The target was a nuclear transport factor 2 family protein from Iamia.

Target sequence: MPTPEPTDVTAALWDAVYAHDWDRIASHLGDEAIYLDVPTGPSTAAVGPKAIVGRLQLGLEPLAGHEHIEGRVVCTGDVVMVEHAERWIWGTGEEVVLPFCSVHRVEGDRVVLWKDYWNYGTLLDAAPEWWKERLFSADLWWLTDVTGDPRL

Starting minibinder sequence: DDDDDEKEDLRFKINKILYRLQFFFGGDADKDDDDDDDDDEAEEYREMKREVRAALRVLSRIQGFDVDDLKELLEAAEDIFDRVKKYRKRRKRR

Here is the predicted structure of the unmutated complex.
Amino acid sequence: MPTPEPTDVTAALWDAVYAHDWDRIASHLGDEAIYLDVPTGPSTAAVGPKAIVGRLQLGLEPLAGHEHIEGRVVCTGDVVMVEHAERWIWGTGEEVVLPFCSVHRVEGDRVVLWKDYWNYGTLLDAAPEWWKERLFSADLWWLTDVTGDPRL
Amino acid sequence: DDDDDEKEDLRFKINKILYRLQFFFGGDADKDDDDDDDDDEAEEYREMKREVRAALRVLSRIQGFDVDDLKELLEAAEDIFDRVKKYRKRRKRR
């Protein structure tokens, strides 16, 4: 079986994300994959497909709309960087466009590192209070401290 | 005593509070941040903001703490978290 190009792997991952296909998201992730949002830092990451899906579901599952705005993709070796944006739509009428940059490392057919660089203030200013309360009250079972991990 | 397992459990609890406190900033409370007015709600928000920022600085630097220090820090973090929860509930009821 041929090894896919790293950009094909990350494109398939992002297709799964915006489809909210949690099983397919997990299938693109390495067993020890690290996901983190750079604004919240490495002490609050998620590791492995189950934890990463749980983290993503917390923020994304309640959205009424979640749209990808594709941009530039750069790849060197096993590292893929994606300049893109996304539109979040809450059922209560709020909407925001979030520009962001994603950095991935790919091994074989799996993403093993996933860092999202974005402006947390833009999201917090737009999001309804009920959505912020959901995250404020969440169990956070998936939360993992990866501070100092050389893979970052 | 098994300090490594207890440290990891304490750090996990602290890191959960750290993550949650980040959602304090934003929304209606944030829009009163810069004003010079005498609004009691604006002053309460500014005080909570200062306390949360101080907590975030301490909570992000716990790697060298022993079990006793982590227990004290968790107690302080839980106190701040409880006060933020109460503040948010008053804002919602209002």

All structures and outcomes here were computed by a predictive model, not measured in the laboratory.

The first candidate made the binder replacements R20G in helix 1 and R88M in helix 3, and was predicted to bind better than the start. R20 had hydrogen-bonded to the backbone of target F136 and A138, whereas glycine only grazed F136. M88 gave up salt bridges to target E129 and E133 and lay against E133 and F136. Methionine may suit that aromatic neighbour, but the contacts, mostly losses, did not explain the gain. Both replacements were kept.

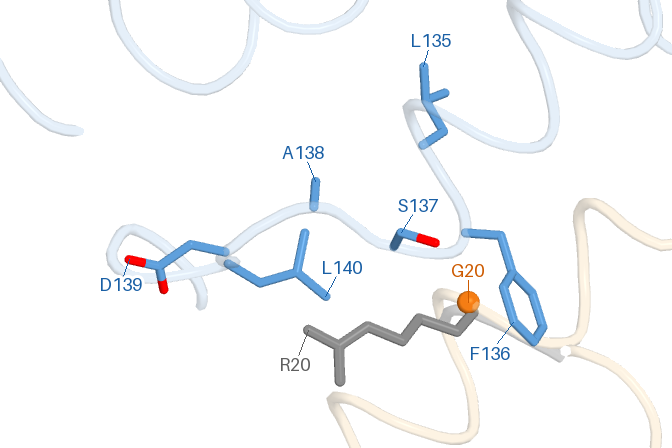
Binder R20G near target F136, A138 and L140, with the old side chain gray, the new one orange and target residues blue. The close-ups each come from a single predicted structure, whose polar contacts are dashed; the discussion ignores those that don't recur across predictions.

With F12Y and L21A in helix 1 and K85F in helix 3, the modelled interaction became much weaker than in the running best. Y12 still met target L143 and A21 still met target F136, but F85 hardly reached F136, where the lysine had rested. Binder N15 lost its hydrogen bond to target D145, while binder Y19 gained one to target R55. Thinner packing around F136 may have contributed.

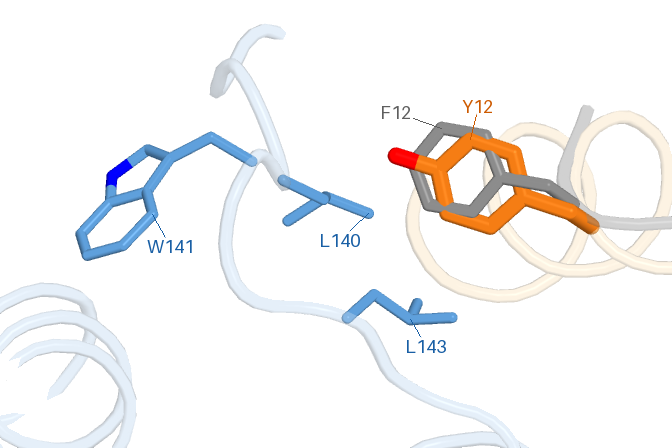
Binder F12Y beside target L140, W141 and L143.

K16R and F25Y, both in helix 1, were strongly disfavored by the calculation. R16 kept the lysine's contact with target L140 and added a salt bridge to target D139. Y25 lost the light touch of F25 on target L124 and K132. These modest differences did not account for so large a decline.

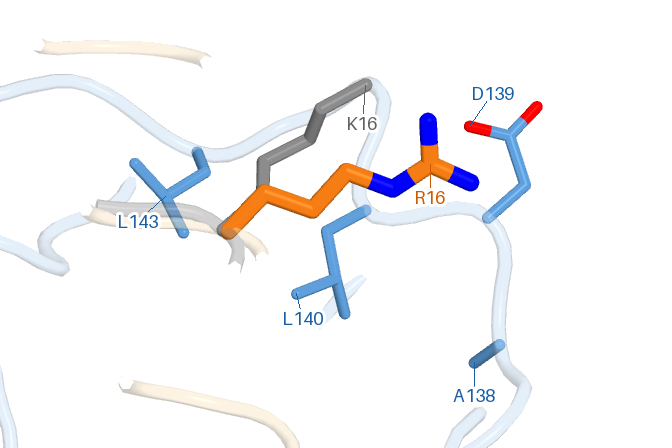
Binder K16R with target A138, D139, L140 and L143.

A candidate combining Q22E and F25K in helix 1 with R91H in helix 3 was predicted to bind far worse. E22 stayed against target T40 but lost the glutamine's packing and backbone hydrogen bond with target Y120. K25 had no lasting partner, and H91 lacked the arginine's salt bridge to target E129. Any of these losses could have mattered.

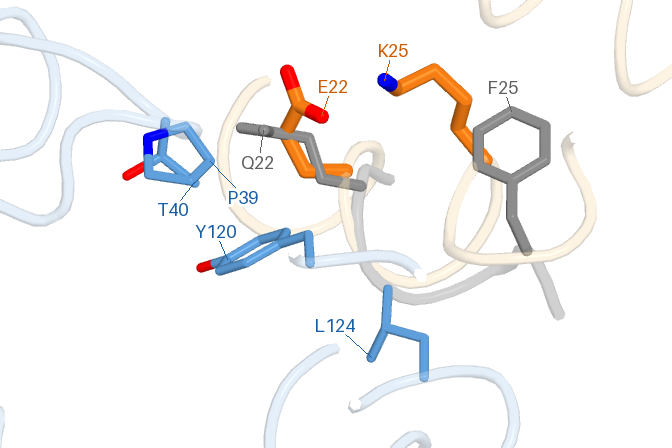
Binder Q22E and F25K near target P39, T40, Y120 and L124.

The helix 1 replacements F12V and L21D made the design much less likely to bind, by the model. In the running best, F12 lay against target L143 and L21 against target F136. The candidate could not be placed reliably, so its contacts were unknown. A smaller side chain beside the leucine, or a carboxylate beside the aromatic ring, could plausibly have spoiled the nonpolar packing.

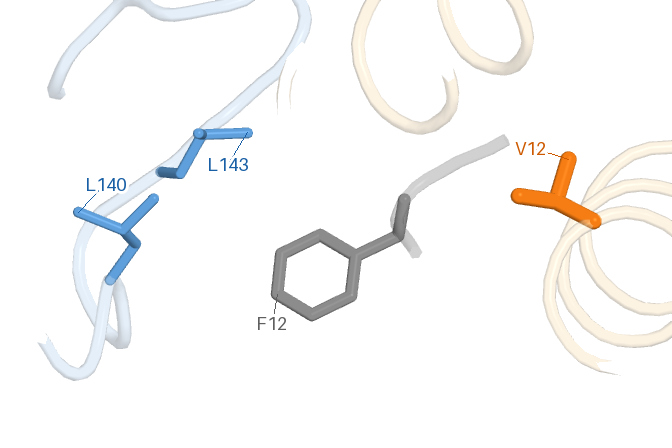
Binder F12V near target L140 and L143, with the candidate overlaid on the earlier design's pose.

Q22V in helix 1, with G26L and G27K in the following loop, weakened the modelled interaction. V22 still contacted target T40 and Y120, but the backbone hydrogen bond to Y120 disappeared. The glycines had skimmed target L124, D125 and K132, and their larger successors gained no firm contact. Glycine permits backbone angles that other residues resist, so the loop may also have been strained.

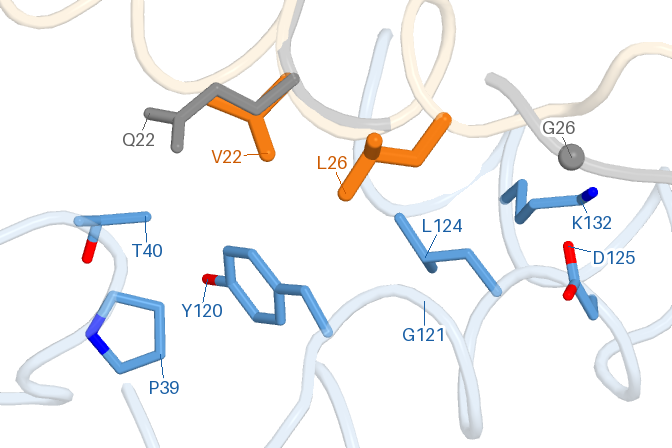
Binder Q22V and G26L among target T40, Y120, L124, D125 and K132.

The calculation disfavored the pairing of G26E in the loop with K85L in helix 3. Where glycine had made only glancing contact, E26 formed a salt bridge with target K132 but also approached the like charge of target E129. L85 rested on target F136, as the lysine had. Repulsion or lost loop flexibility may have outweighed the new ion pair.

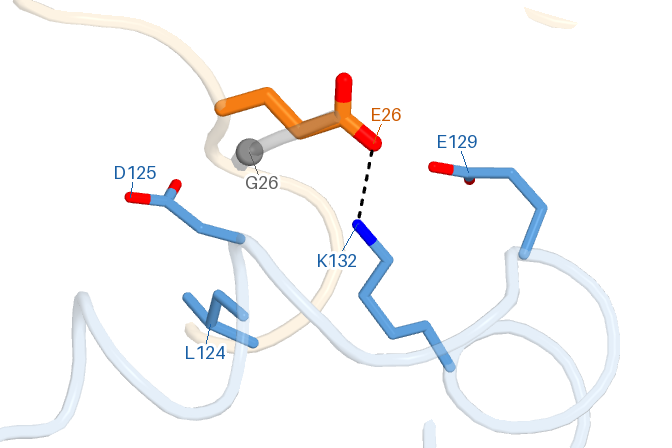
Binder G26E with target L124, D125, E129 and K132.

Y19F in helix 1, A42I in helix 2 and K92R in helix 3 together strengthened the modelled interaction. Y19 had contacted target T44, L140 and W142, and F19 extended this to target R55, L58 and L135. Removing the hydroxyl probably let the ring settle into this largely nonpolar pocket. Binder position 42 had no stable target contact before or after, and R92 preserved the salt bridge to target E133. The replacements were not tested separately, and all three entered the running best.

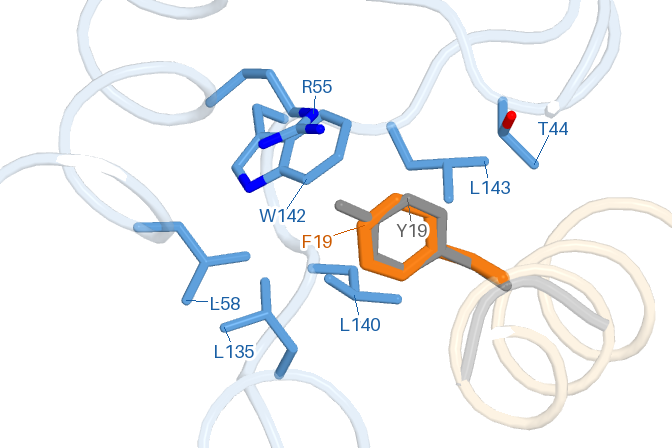
Binder Y19F among target T44, R55, L58, L135, L140 and W142.

The next candidate, L21E in helix 1 with G26A in the loop, was predicted to bind much worse. L21 had sat against target F136, and G26 had lightly brushed target L124, D125, E129 and K132. No dependable arrangement of the complex emerged. As with L21D, a charge at a nonpolar contact was a plausible cause, although the loop replacement could have contributed.

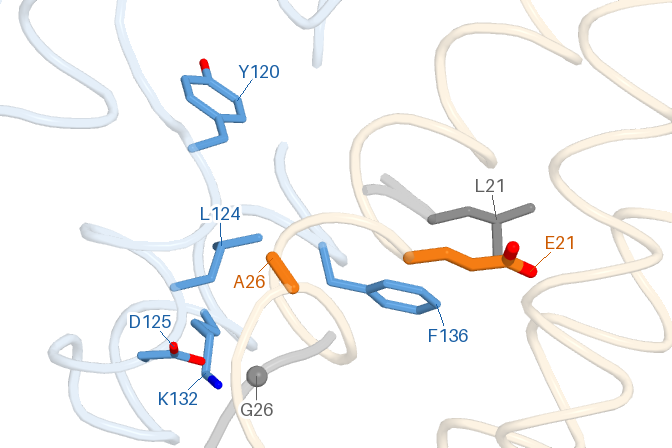
Binder G26A and L21E near target L124, D125, K132 and F136, superimposed on the earlier design's pose.

F12W in helix 1 and R91K in helix 3 left predicted binding about the same. W12 retained the contact with target L143 and added a hydrogen bond to its backbone, while K91 maintained the salt bridge to target E129. Elsewhere, binder M88 gained contact with target E133, and binder Q63 left target T147. Conserving the aromatic ring and the positive charge appeared sufficient, but neither replacement was carried forward.

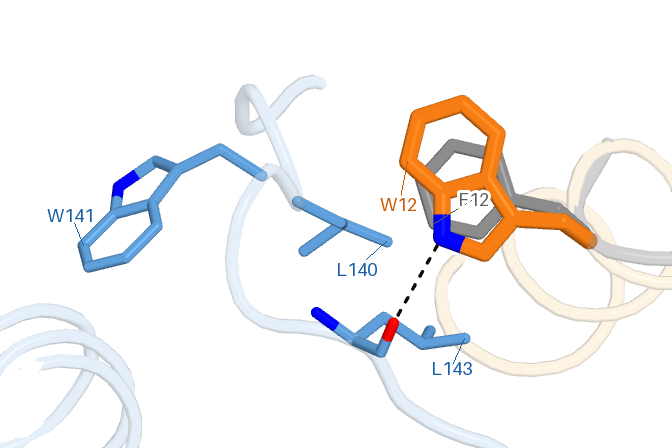
Binder F12W beside target L140, W141 and L143.

A candidate bearing F23A in helix 1 and L59R in helix 2 was more likely to bind, by the model. F23 had contacted target L124, W131, K132 and L135, of which alanine kept only L135. R59 reached target T40, whereas the leucine had had no regular partner. New hydrogen bonds joined binder Q22 to the backbone of target P39, and the backbone of binder A29 to target D125. Removing the bulky ring may have let neighbouring residues seat better, though its effect could not be separated from that of R59. Both replacements were retained.

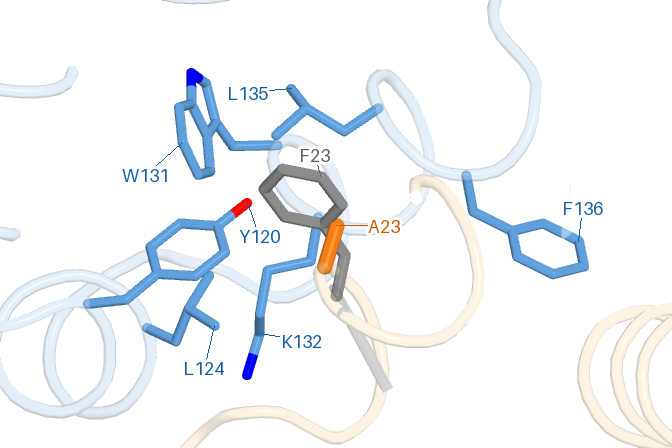
Binder F23A near target L124, W131, K132 and L135.

Introducing F19N and Q22N in helix 1 and F81E in helix 3 made the modelled interaction far weaker. F19 had occupied the pocket of target T44, L58, L140 and W142, Q22 had engaged target P39, T40 and Y120, and F81 had leaned on target F136. The candidate's placement was too uncertain to assign new contacts. Exchanging aromatic rings for polar or charged groups probably removed useful hydrophobic packing.

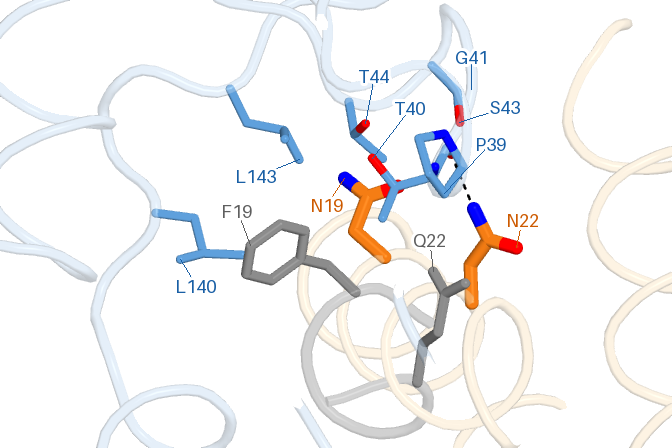
Binder F19N and Q22N with target P39, T40, T44 and L140.

The calculation was essentially indifferent to D9K and F24L in helix 1. Binder position 9 made no consistent contact with either charge. L24 nestled against target K132, E133 and F136, where the phenylalanine had been only loosely engaged, and binder F19 added target T40. Binder R91, however, lost its salt bridge to target E129. Gains and losses may have cancelled, and the running best was unchanged.

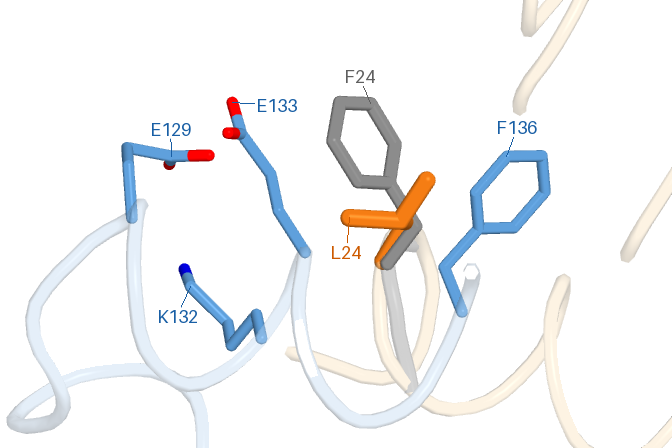
Binder F24L near target E129, K132, E133 and F136.

With Q22K in helix 1, K31L in the loop and F81K in helix 3, the design was predicted to bind worse. K22 preserved the hydrogen bond to target P39 and the contact with target Y120, but left target T40. K81 still lay against target F136, and position 31 remained unengaged. Binder R59 also parted from T40, and binder F19 from target L58, suggesting a looser fit on that side of the site.

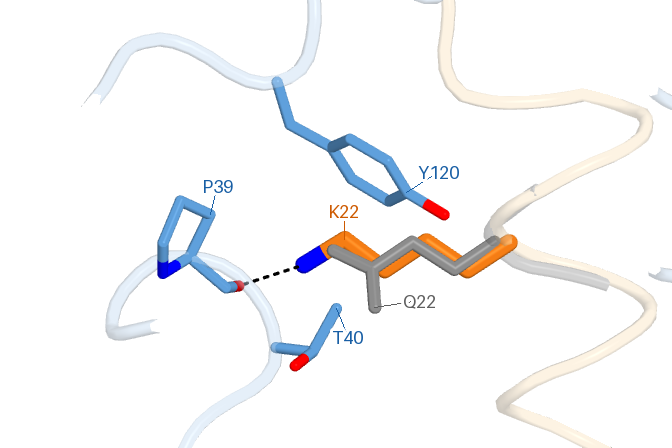
Binder Q22K beside target P39, T40 and Y120.

F19I and A23M, both in helix 1, produced a candidate far less likely to bind, by the model. I19 touched target T40, T44 and L140 but fell short of L58 and W142, which the ring had reached. M23, despite its size, met only target L135, as alanine had. Binder K16 gained a salt bridge to target D139, which apparently could not offset an underfilled pocket or renewed bulk at position 23.

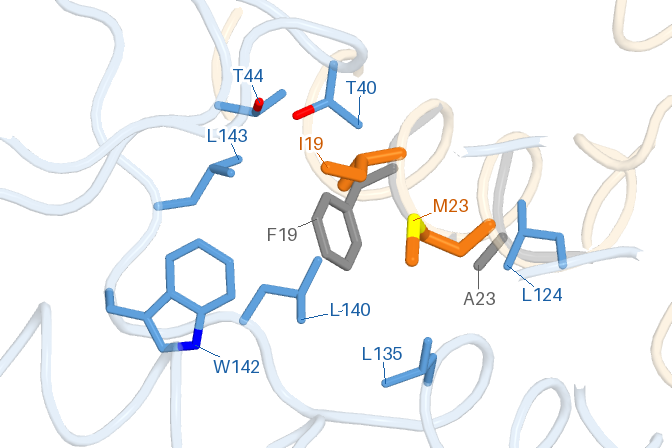
Binder F19I and A23M among target T40, T44, L135, L140 and W142.

G27N in the loop and M88R, a return to the starting residue in helix 3, were disfavored by the calculation. R88 recovered its salt bridges to target E129 and E133 but lacked the methionine's contact with target F136, and binder R91 lost its own bridge to E129. N27 had no steady partner, and the backbone hydrogen bonds from binder D28 and A29 to target D125 vanished. The result was consistent with a preference for methionine at 88, but the disturbed loop could equally explain it.

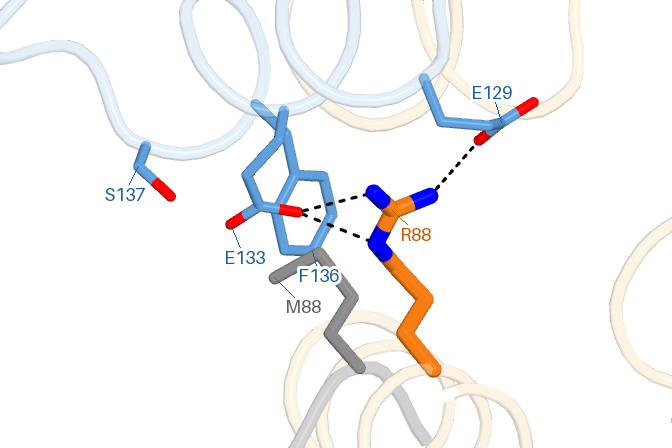
Binder M88R with target E129, E133, F136 and S137.

After the replacements L21K and F24Y in helix 1, the modelled interaction was much weaker. L21 had pressed against target F136, while F24 had just grazed target E129, E133 and F136. The model gave no trustworthy placement for the candidate. Alanine, aspartate, glutamate and lysine at binder position 21 had each accompanied a large decline, suggesting a need for nonpolar bulk, although none was tested alone.

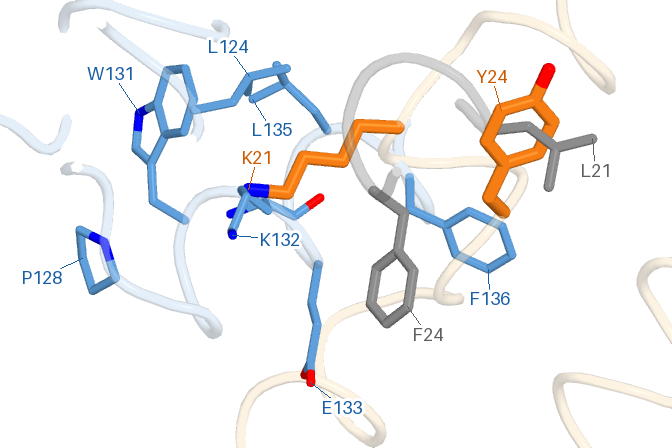
Binder F24Y and L21K near target K132, E133 and F136, laid over the earlier design's pose.

A candidate with K16R and F19L in helix 1 and A29L in the loop was predicted to bind far worse. Like isoleucine, L19 contacted target T40, T44 and L140 but missed L58 and W142. R16 stayed on L140 and hydrogen-bonded to the backbone of target A138. Binder positions 28 and 29 lost their backbone hydrogen bonds to target D125, while new ones linked binder G27 to D125 and binder Q22 and A23 to target Y120. These bonds seemingly could not make up for poorer pocket filling, though K16R had also featured in an earlier large decline.

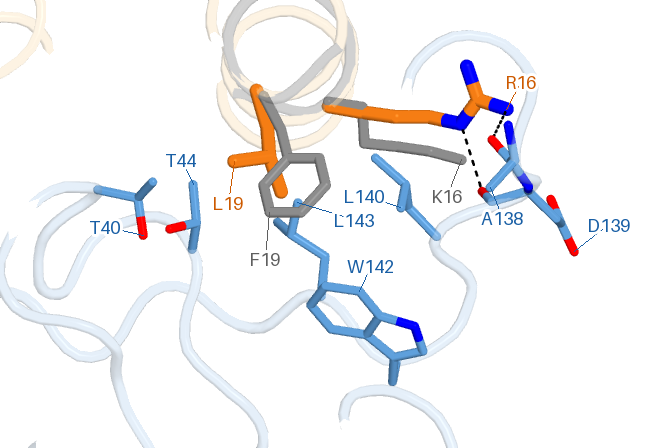
Binder F19L and K16R among target T40, T44, A138, L140 and W142.

The best design overall carried Y19F, R20G, F23A, A42I, L59R, R88M and K92R. It was predicted to bind far better than the start, and its interface was modelled with confidence.

Final sequence: DDDDDEKEDLRFKINKILFGLQAFFGGDADKDDDDDDDDDEIEEYREMKREVRAALRVRSRIQGFDVDDLKELLEAAEDIFDRVKKYMKRRRRR

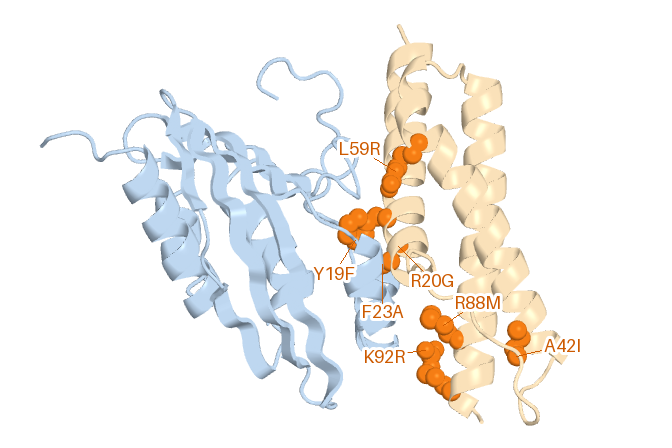
The whole final complex, with the target pale blue, the binder pale orange and side chains that differ from the start as orange spheres.

Because replacements always came in groups, preferences at single positions remained inferences. The predictions favored a binder that covered two nonpolar regions of the target. At the first, binder F19 filled the pocket of target T44, L58, L140 and W142, supported by binder K16 on target L140 and by phenylalanine or tryptophan at position 12 on target L143. At the second, binder L21, F81, V84, K85 and M88 surrounded target F136. Small residues at binder positions 20 and 23 accompanied predicted gains.

Around these regions, the calculation favored binder Q22 against target P39, T40 and Y120, with binder R59 also on T40. The favored design had hydrogen bonds from binder N15 and Q63 to target D145 and from the loop backbone to target D125, plus positive side chains at 91 and 92 facing target E129 and E133. The predictions argued against aliphatic or small polar residues at binder position 19, small or charged residues at 21, arginine at 16, and replacing Q22, F25 or the loop glycines at 26 and 27. Added salt bridges and hydrogen bonds generally did not improve predicted binding when packing in either nonpolar region was lost.